The target is a protein from Actinomycetota that contains a tyrosine-specific protein phosphatase domain.

Target sequence: MNQPFNTNGGIHEIPLPSGTGRLWLCGKHYIGPNVEEVLANCDNAIAVCLVQEHELIDRYPSYIEWHETHAGTRGVWNPIDDLSYPEFDEIFEFVTTLTDHLNNGQSLVVHCAAGIGRAGTTATALLMMLGMNATDALTHVREHRPMAGPEAGTQRQFIENLAVHLDGHN

The binder starts as this 80-residue minibinder: MKTIEEDAEELVEKLMKIFEKNKTNEKYSKKTHKEMFKAMEKFFKKHGLPVPEEKLKKISSDLTVEELFRVFISIVYSQI

This is the structural model for those sequences.
Amino acid sequence: MNQPFNTNGGIHEIPLPSGTGRLWLCGKHYIGPNVEEVLANCDNAIAVCLVQEHELIDRYPSYIEWHETHAGTRGVWNPIDDLSYPEFDEIFEFVTTLTDHLNNGQSLVVHCAAGIGRAGTTATALLMMLGMNATDALTHVREHRPMAGPEAGTQRQFIENLAVHLDGHN
Amino acid sequence: MKTIEEDAEELVEKLMKIFEKNKTNEKYSKKTHKEMFKAMEKFFKKHGLPVPEEKLKKISSDLTVEELFRVFISIVYSQI
């Protein structure tokens, strides 16, 4: 399911090199109005929310409530500050958990505000965890969701650190 | 009367046109940054939203015009 990038940013599947789950990226304005419909159209995916509560509360309070009732089952909420990414040691276990979901056949819809930076960086990391090198992963994400990928220094630094980590753990 | 969503769509189109007009293999110019900022600032003022000064300080001077466009889109979507 691929939609035009417009005011809600659309939703795009990111084909995976391995694993049995599938991966979609979108922004909060795509999933926030109707999370159930989005997940149903995306292989009954887990909704992975990367925005802070203050980015949702004024427009999508029902989506916040949805995550409160579906935590640990259909919803995963890991807030990341906008235009940023957490330090490697803070977020690597989260990235590993998402990778395990994909390898177990569980699909994911990963979103931030626009589905570009935080979500694009996470998608790149997941592709690398599944065996792609960083250059190919960055290109692959961008090819399947226009403009998606690291947009700030800490987002790119995380990808570089992940590449070093994965090379050291062959 | 346009909703904030309709105005955001128009803003995204304006930002895209600025990107397309000015895209280059080199880093964005101060002129291009100012054009995108003015469009975004007008939108925020119309809707009573504060200009997100801290996010604007995070914008790197080393970005291409395409990367600058991505950052402005991310800021707009985060603020609405």
């Amino acid at each position: 399911m691929n939609q035009p990038f417009n005011t809600n940013g659309g939703i795009h599947e990111i084909p995976l090199p391995s694993g049995t789950g599938r991966l979609w990226l979108c922004g909060k304005h795509y999933i926030g109005p109707n999370v159930e419909e989005v997940l149903a159209n995306c292989d009954n995916a887990i909704a992975v929310c990367l925005v802070q509560e203050h980015e949702l509360i004024d427009r999508y309070p029902s989506y916040i409530e949805w995550h409160e009732t579906h935590a640990g089952t259909r919803g995963v909420w890991n807030p990341i500050d906008d235009l940023s990414y957490p330090e490697f040691d803070e977020i690597f276990e989260f990235v590993t958990t998402l990778t395990d979901h994909l390898n177990n056949g569980q699909s994911l819809v990963v979103h931030c505000a626009a589905g570009i930076g935080r979500a694009g960086t996470t998608a790149t990391a997941l592709l690398m965890m599944l065996g792609m090198n960083a250059t190919d992963a960055l290109t692959h994400v961008r090819e399947h969701r226009p403009m998606a990928g690291p947009e700030a220094g800490t987002q790119r630094q995380f990808i570089e650190n992940l590449a070093v980590h994965l090379d050291g753990h062959n | 009367m346009k909703t904030i969503e309709e105005d955001a769509e128009e803003l995204v189109e304006k930002l895209m046109k600025i990107f397309e007009k000015n895209k280059t293999n080199e880093k964005y110019s101060k002129k291009t940054h100012k054009e995108m900022f003015k469009a975004m600032e007008k939108f925020f003022k119309k809707h009573g939203l504060p200009v997100p000064e801290e996010k604007l300080k995070k914008i790197s001077s080393d970005l291409t015009v395409e990367e600058l466009f991505r950052v402005f889109i991310s800021i707009v979507y985060s603020q609405i």

The site on the target combines nonpolar loop residues (F5, L83, A114, I116, M147) with polar ones (N6, T7, H29) and charges of both signs (K28, R59, R142, R156; E55, D82, E151). The binder meets it mainly with helix 4, assisted by helices 1 and 3.

All structures and outcomes here are computed, by predicting each complex and assessing its interface, rather than measured. Each variant makes one or more swaps in the reference, the best binder design so far.

## Variant 1: positions 55 and 80

The K55->I/I80->T variant's predicted affinity for the target is lower than that of the reference. In helix 3, K55 forms a salt bridge with target D82, while I80, the binder's last residue, rests against target H29. Isoleucine cannot pair charges, and threonine offers less nonpolar surface. Either loss could matter, but neither new residue can be placed reliably.

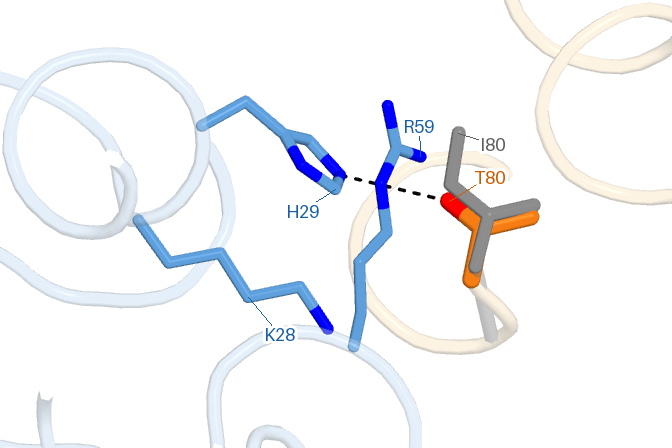
The I80->T swap with target K28, H29 and R59, showing the old side chain in gray, the new in orange and target residues in blue. These views use one predicted model apiece and draw its polar contacts as dashes; the description keeps to bonds found in a majority of the models.

## Variant 2: positions 71 and 73

After V71->Y/I73->Y, the binder is predicted to bind far more loosely. In the reference's helix 4, V71 touches target L83, and I73 lies against target F5 and I116. Tyrosines may be too bulky for these spaces, though their modelled positions are too uncertain to show a clash.

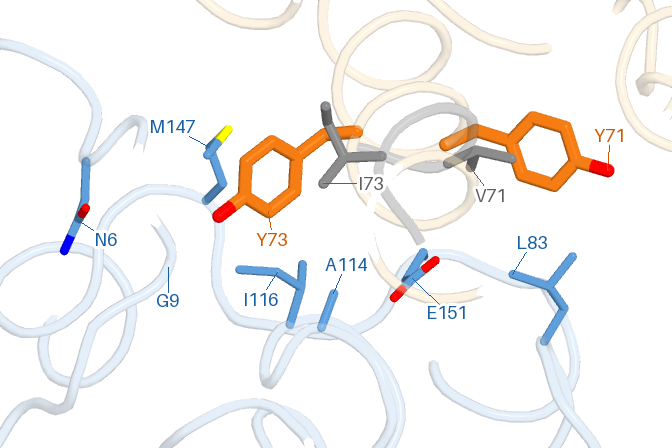
V71->Y/I73->Y with target N6, G9, L83, A114, I116, M147 and E151.

## Variant 3: positions 55 and 75

Once K55->G/I75->D is introduced, the design is expected to become a much weaker binder. Glycine removes the charge that pairs with target D82, and aspartate puts an acid where I75 of helix 4 covers nonpolar target L83. Both are plausible costs, but no dependable arrangement emerges to tell them apart.

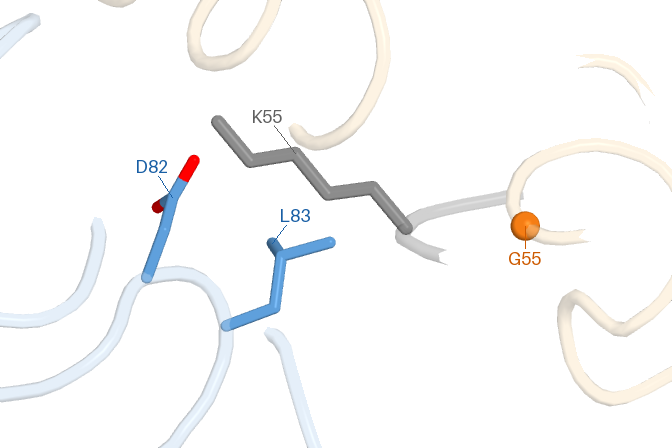
K55->G, laid onto the reference's pose, with target D82 and L83.

## Variant 4: positions 9 and 78

Under evaluation is E9->D/S78->F, and the result is a looser predicted binder than the reference. E9 in helix 1 touches target T7. S78 in helix 4 hydrogen-bonds to target E55 and D82, and through its backbone to target K28. Phenylalanine has no hydroxyl for those acids, and aspartate has less reach than glutamate, although where either settles is unclear.

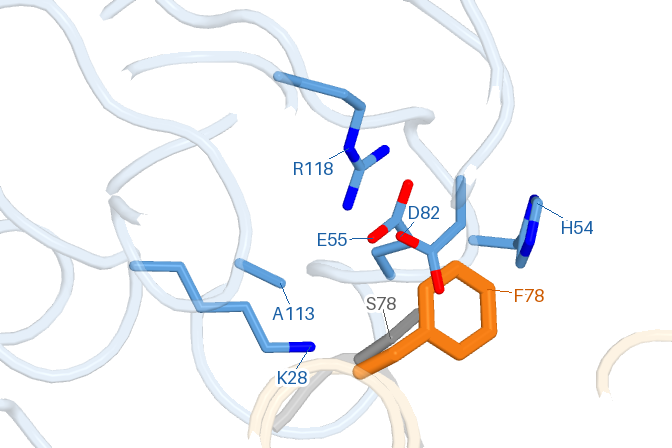
S78->F with target K28, H54, E55, D82, A113 and R118.

## Variant 5: positions 5 and 16

All told, the E5->D/M16->Y variant is predicted to bind the target far more strongly. Both swaps lie in helix 1. The shorter D5 keeps the salt bridge to target R59 and adds packing and a backbone hydrogen bond with target T7. Y16 reaches target M1 and P4, where methionine has no steady partner.

Elsewhere, binder F69 gains contact with target P4, and the I80 backbone bonds to target K28. A better grip on the target's N-terminal stretch may explain the gain, though neither swap can be credited alone. This variant becomes the reference.

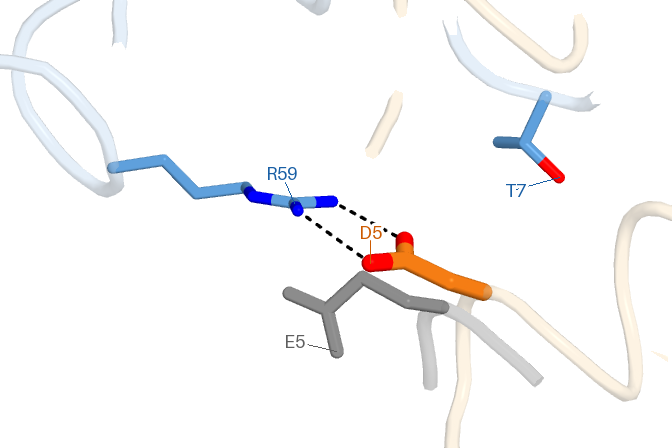
E5->D with target T7 and R59.

## Variant 6: position 80

The I80->T variant is set against the reference, and its computed binding is far inferior. I80 leans on target H29 and bonds through its backbone to target K28. T80 instead hydrogen-bonds to H29, and its backbone bonds to target R59. Binder D5 also loses target T7. New contacts with target F5 and M147 evidently do not compensate, suggesting that isoleucine helps seat the whole binder.

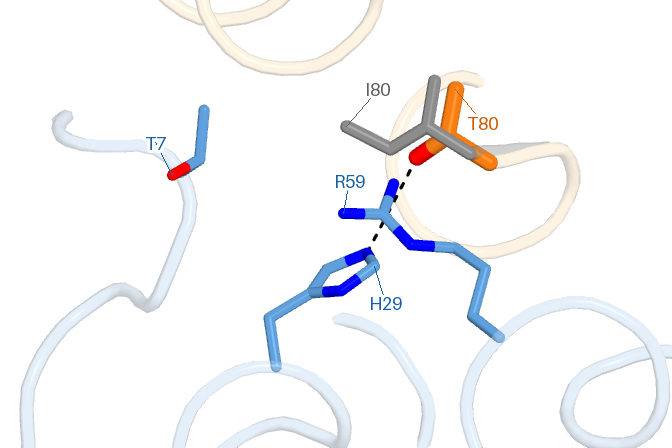
I80->T with target T7, H29 and R59.

## Variant 7: position 13

The E13->K variant's predicted affinity seems about the same as the reference's. E13 in helix 1 only grazes target Q3, and K13 finds no lasting partner, so charge probably matters little here. Binder F69 loses target P4 without evident cost. The swap is not kept.

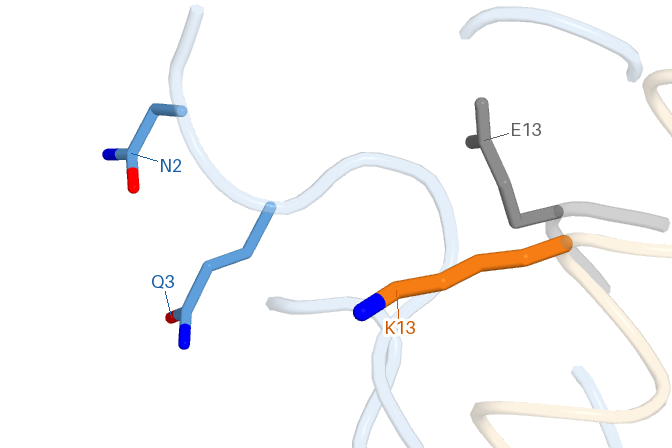
E13->K with target N2 and Q3.

## Variant 8: positions 5 and 9

After D5->N/E9->G, the binder is expected to bind more loosely. Neutral N5 hydrogen-bonds to target N8 and R59, but lacks aspartate's salt bridge and its hold on target T7. E9 lies against target N6 and T7 and hydrogen-bonds to the latter, whereas glycine merely brushes N6 and may also destabilize helix 1. Binder I75 loses target L83 too, so several losses could contribute.

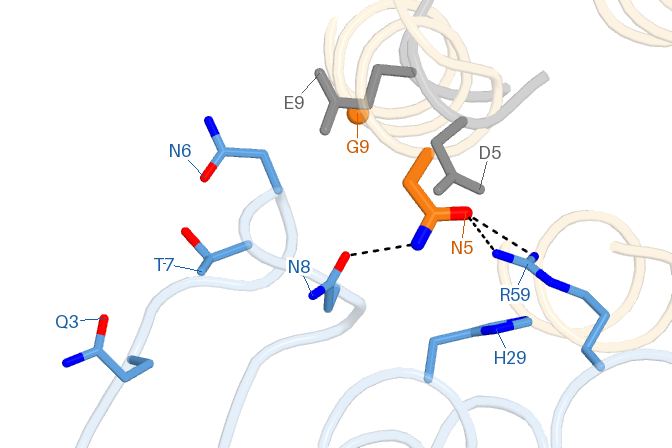
D5->N/E9->G with target Q3, N6, T7, N8, H29 and R59.

## Variant 9: positions 77 and 78

With Y77->V/S78->P introduced, the design becomes a far weaker binder in the prediction. Y77 nestles among target F5, T7 and A114 and hydrogen-bonds to the backbone of target N6, a reach valine cannot match. Proline removes the S78 hydroxyl that bonds to target E55 and D82, and may distort helix 4. These are chemical inferences, since the new residues have no reliable placement.

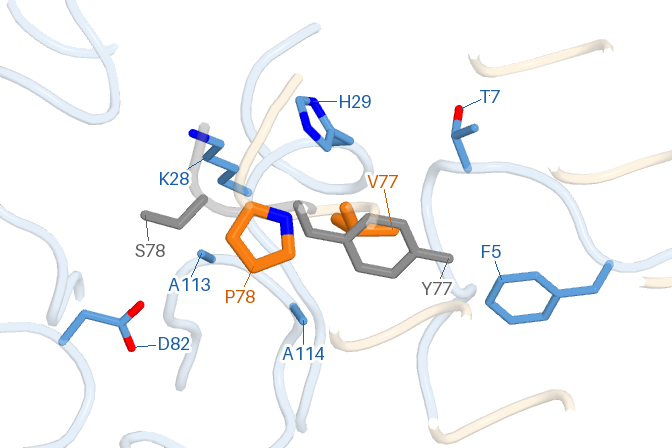
Y77->V/S78->P with target F5, T7, K28, H29, D82, A113 and A114.

## Variant 10: positions 66 and 80

The swaps being evaluated are E66->D/I80->L, and they give a looser predicted binder than the reference. In helix 4, D66 preserves the salt bridge to target R142. L80 gives up the packing against target H29, and its backbone bond moves from target K28 to R59. Binder D5 also loses its backbone bond to target T7. Shape as well as hydrophobicity may count at position 80, though D66 could share the cost.

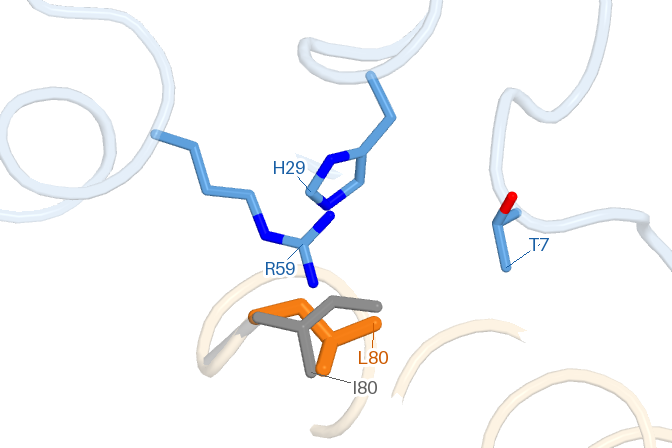
I80->L with target T7, H29 and R59.

## Variant 11: position 67

Overall, the E67->F variant is modelled as binding the target more weakly. E67 in helix 4 forms a salt bridge with target R156, while phenylalanine only skims target P150 and R156. The swap appears to surrender a charge pair for little packing. Binder D5 and E9 also lose contacts with target T7 and N6, respectively.

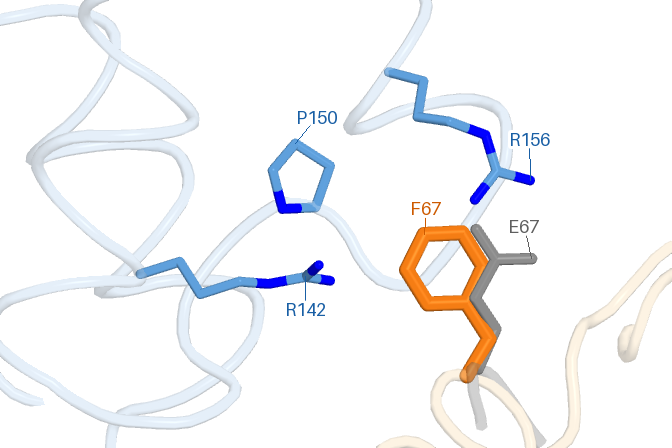
E67->F with target R142, P150 and R156.

## Variant 12: positions 4 and 62

Set against the reference, the I4->V/D62->E variant shows superior predicted binding. Position 4 in helix 1 scarcely reaches target R59 with either side chain, and loop position 62 has no steady target contact before or after. The contacts do not explain this gain. Both swaps carry forward into the new reference.

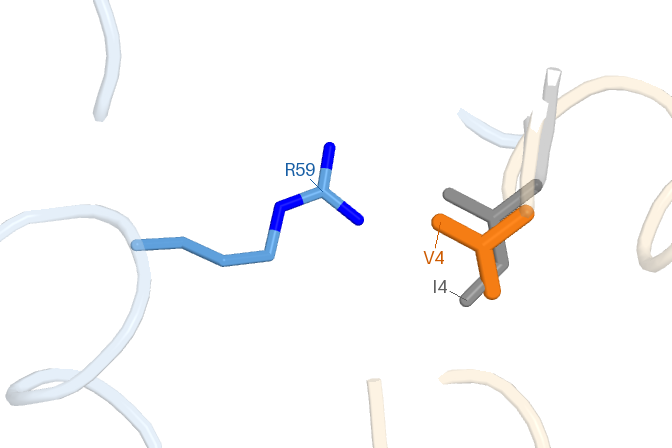
I4->V with target R59.

## Variant 13: positions 9 and 70

The E9->R/R70->L variant's computed affinity is lower than the reference's. R9 hardly meets target T7, losing glutamate's hydrogen bonds there. In helix 4, L70 still touches target I116 and M147, but lacks arginine's hydrogen bonds to the backbone of target M147 and P150. Removing a positive charge near target R142 and R156 should ease repulsion, yet the combined losses apparently outweigh any relief.

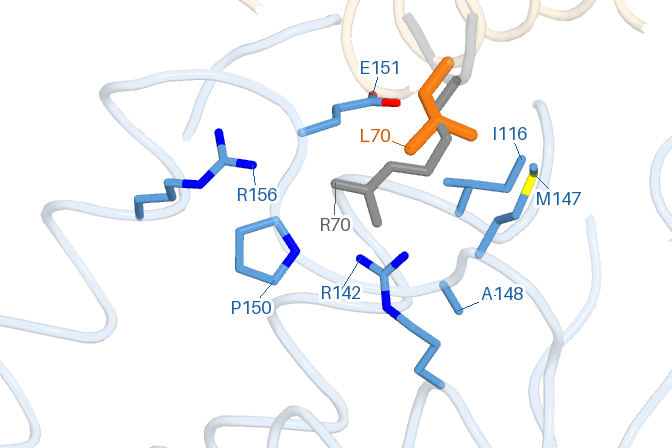
R70->L with target I116, R142, M147, A148, P150, E151 and R156.

## Variant 14: positions 16 and 80

After Y16->W/I80->N, the binder is predicted to bind much more loosely. Y16 rests on target M1, whereas W16 only grazes target M147. N80 trades isoleucine's contacts with target K28 and H29 for hydrogen bonds to target R59. Binder D5 and E9 each lose a hydrogen bond with target T7. As with threonine, polar bonds at position 80 may be a poor substitute for packing, though tryptophan could also contribute.

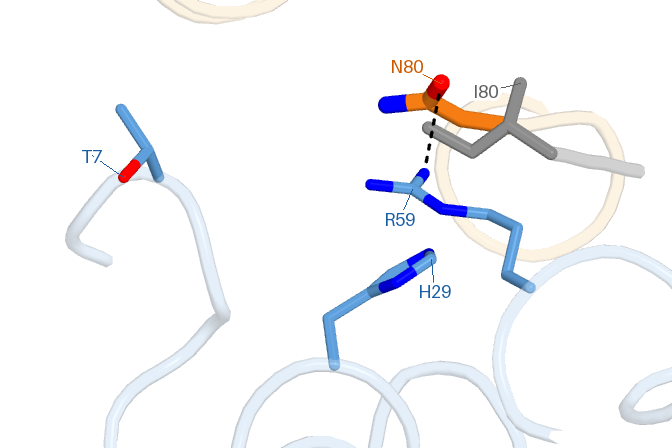
I80->N with target T7, H29 and R59.

## Variant 15: position 73

Once I73->V is introduced, the design is predicted to become a tighter binder. I73 touches target F5 and I116, while the smaller valine touches target I116 and M147. Binder K58, R70 and S74 gain packing against target L83, R142 and I116, respectively. Trimming the side chain may let helix 4 settle better, even though the E66 salt bridge and R70's contacts with target I116 and P150 are lost. The swap is kept.

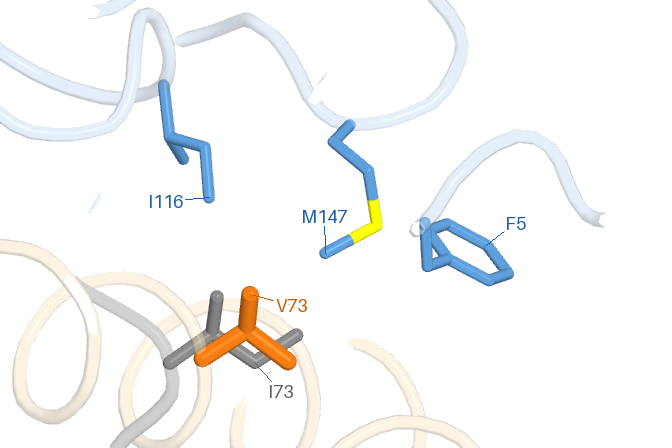
I73->V with target F5, I116 and M147.

## What the predictions favor

The best design overall carries I4->V/E5->D/M16->Y/D62->E/I73->V. Its interface is modelled with confidence, and its predicted binding is far better than the starting design's.

Final sequence: MKTVDEDAEELVEKLYKIFEKNKTNEKYSKKTHKEMFKAMEKFFKKHGLPVPEEKLKKISSELTVEELFRVFVSIVYSQI

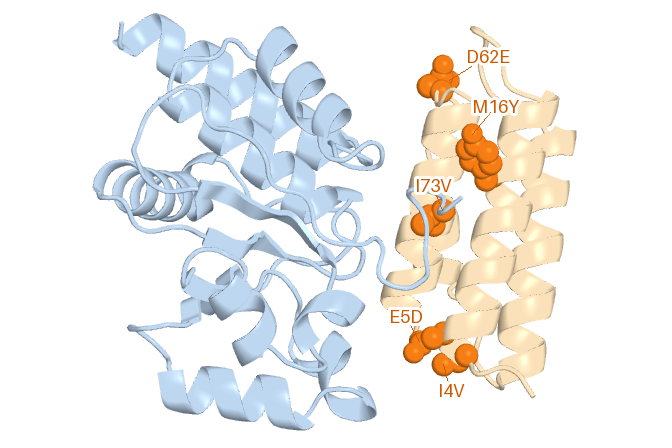
The whole final complex, with the target in pale blue, the binder in pale orange and side chains that differ from the start as orange spheres.

Helix 4 and the binder's tail carry most of the interface. The clearest predicted preferences, from single swaps, are isoleucine at 80 against target H29, glutamate at 67 opposite target R156, and a compact valine at 73 against target I116 and M147.

Paired swaps suggest keeping tyrosine at 77, a small hydroxyl at 78 for target E55 and D82, modest aliphatic residues at 71 and 75, arginine at 70, and lysine at 55 for target D82. In helix 1, the predictions favor aspartate at 5 and glutamate at 9, which between them hold target N6, T7 and R59. Binder Y16, V4 and E62 arrive with gains but have no steady contact in the final complex, so their roles remain uncertain.

The predictions argue against polar residues at 80, bulky rings at 71, 73 or 78, an acid facing target L83, and glycine or proline at helical contact positions, though most of these are tested only in pairs. Overall, they favor small adjustments of side-chain length that preserve the charge pairs with target R59, D82 and R156.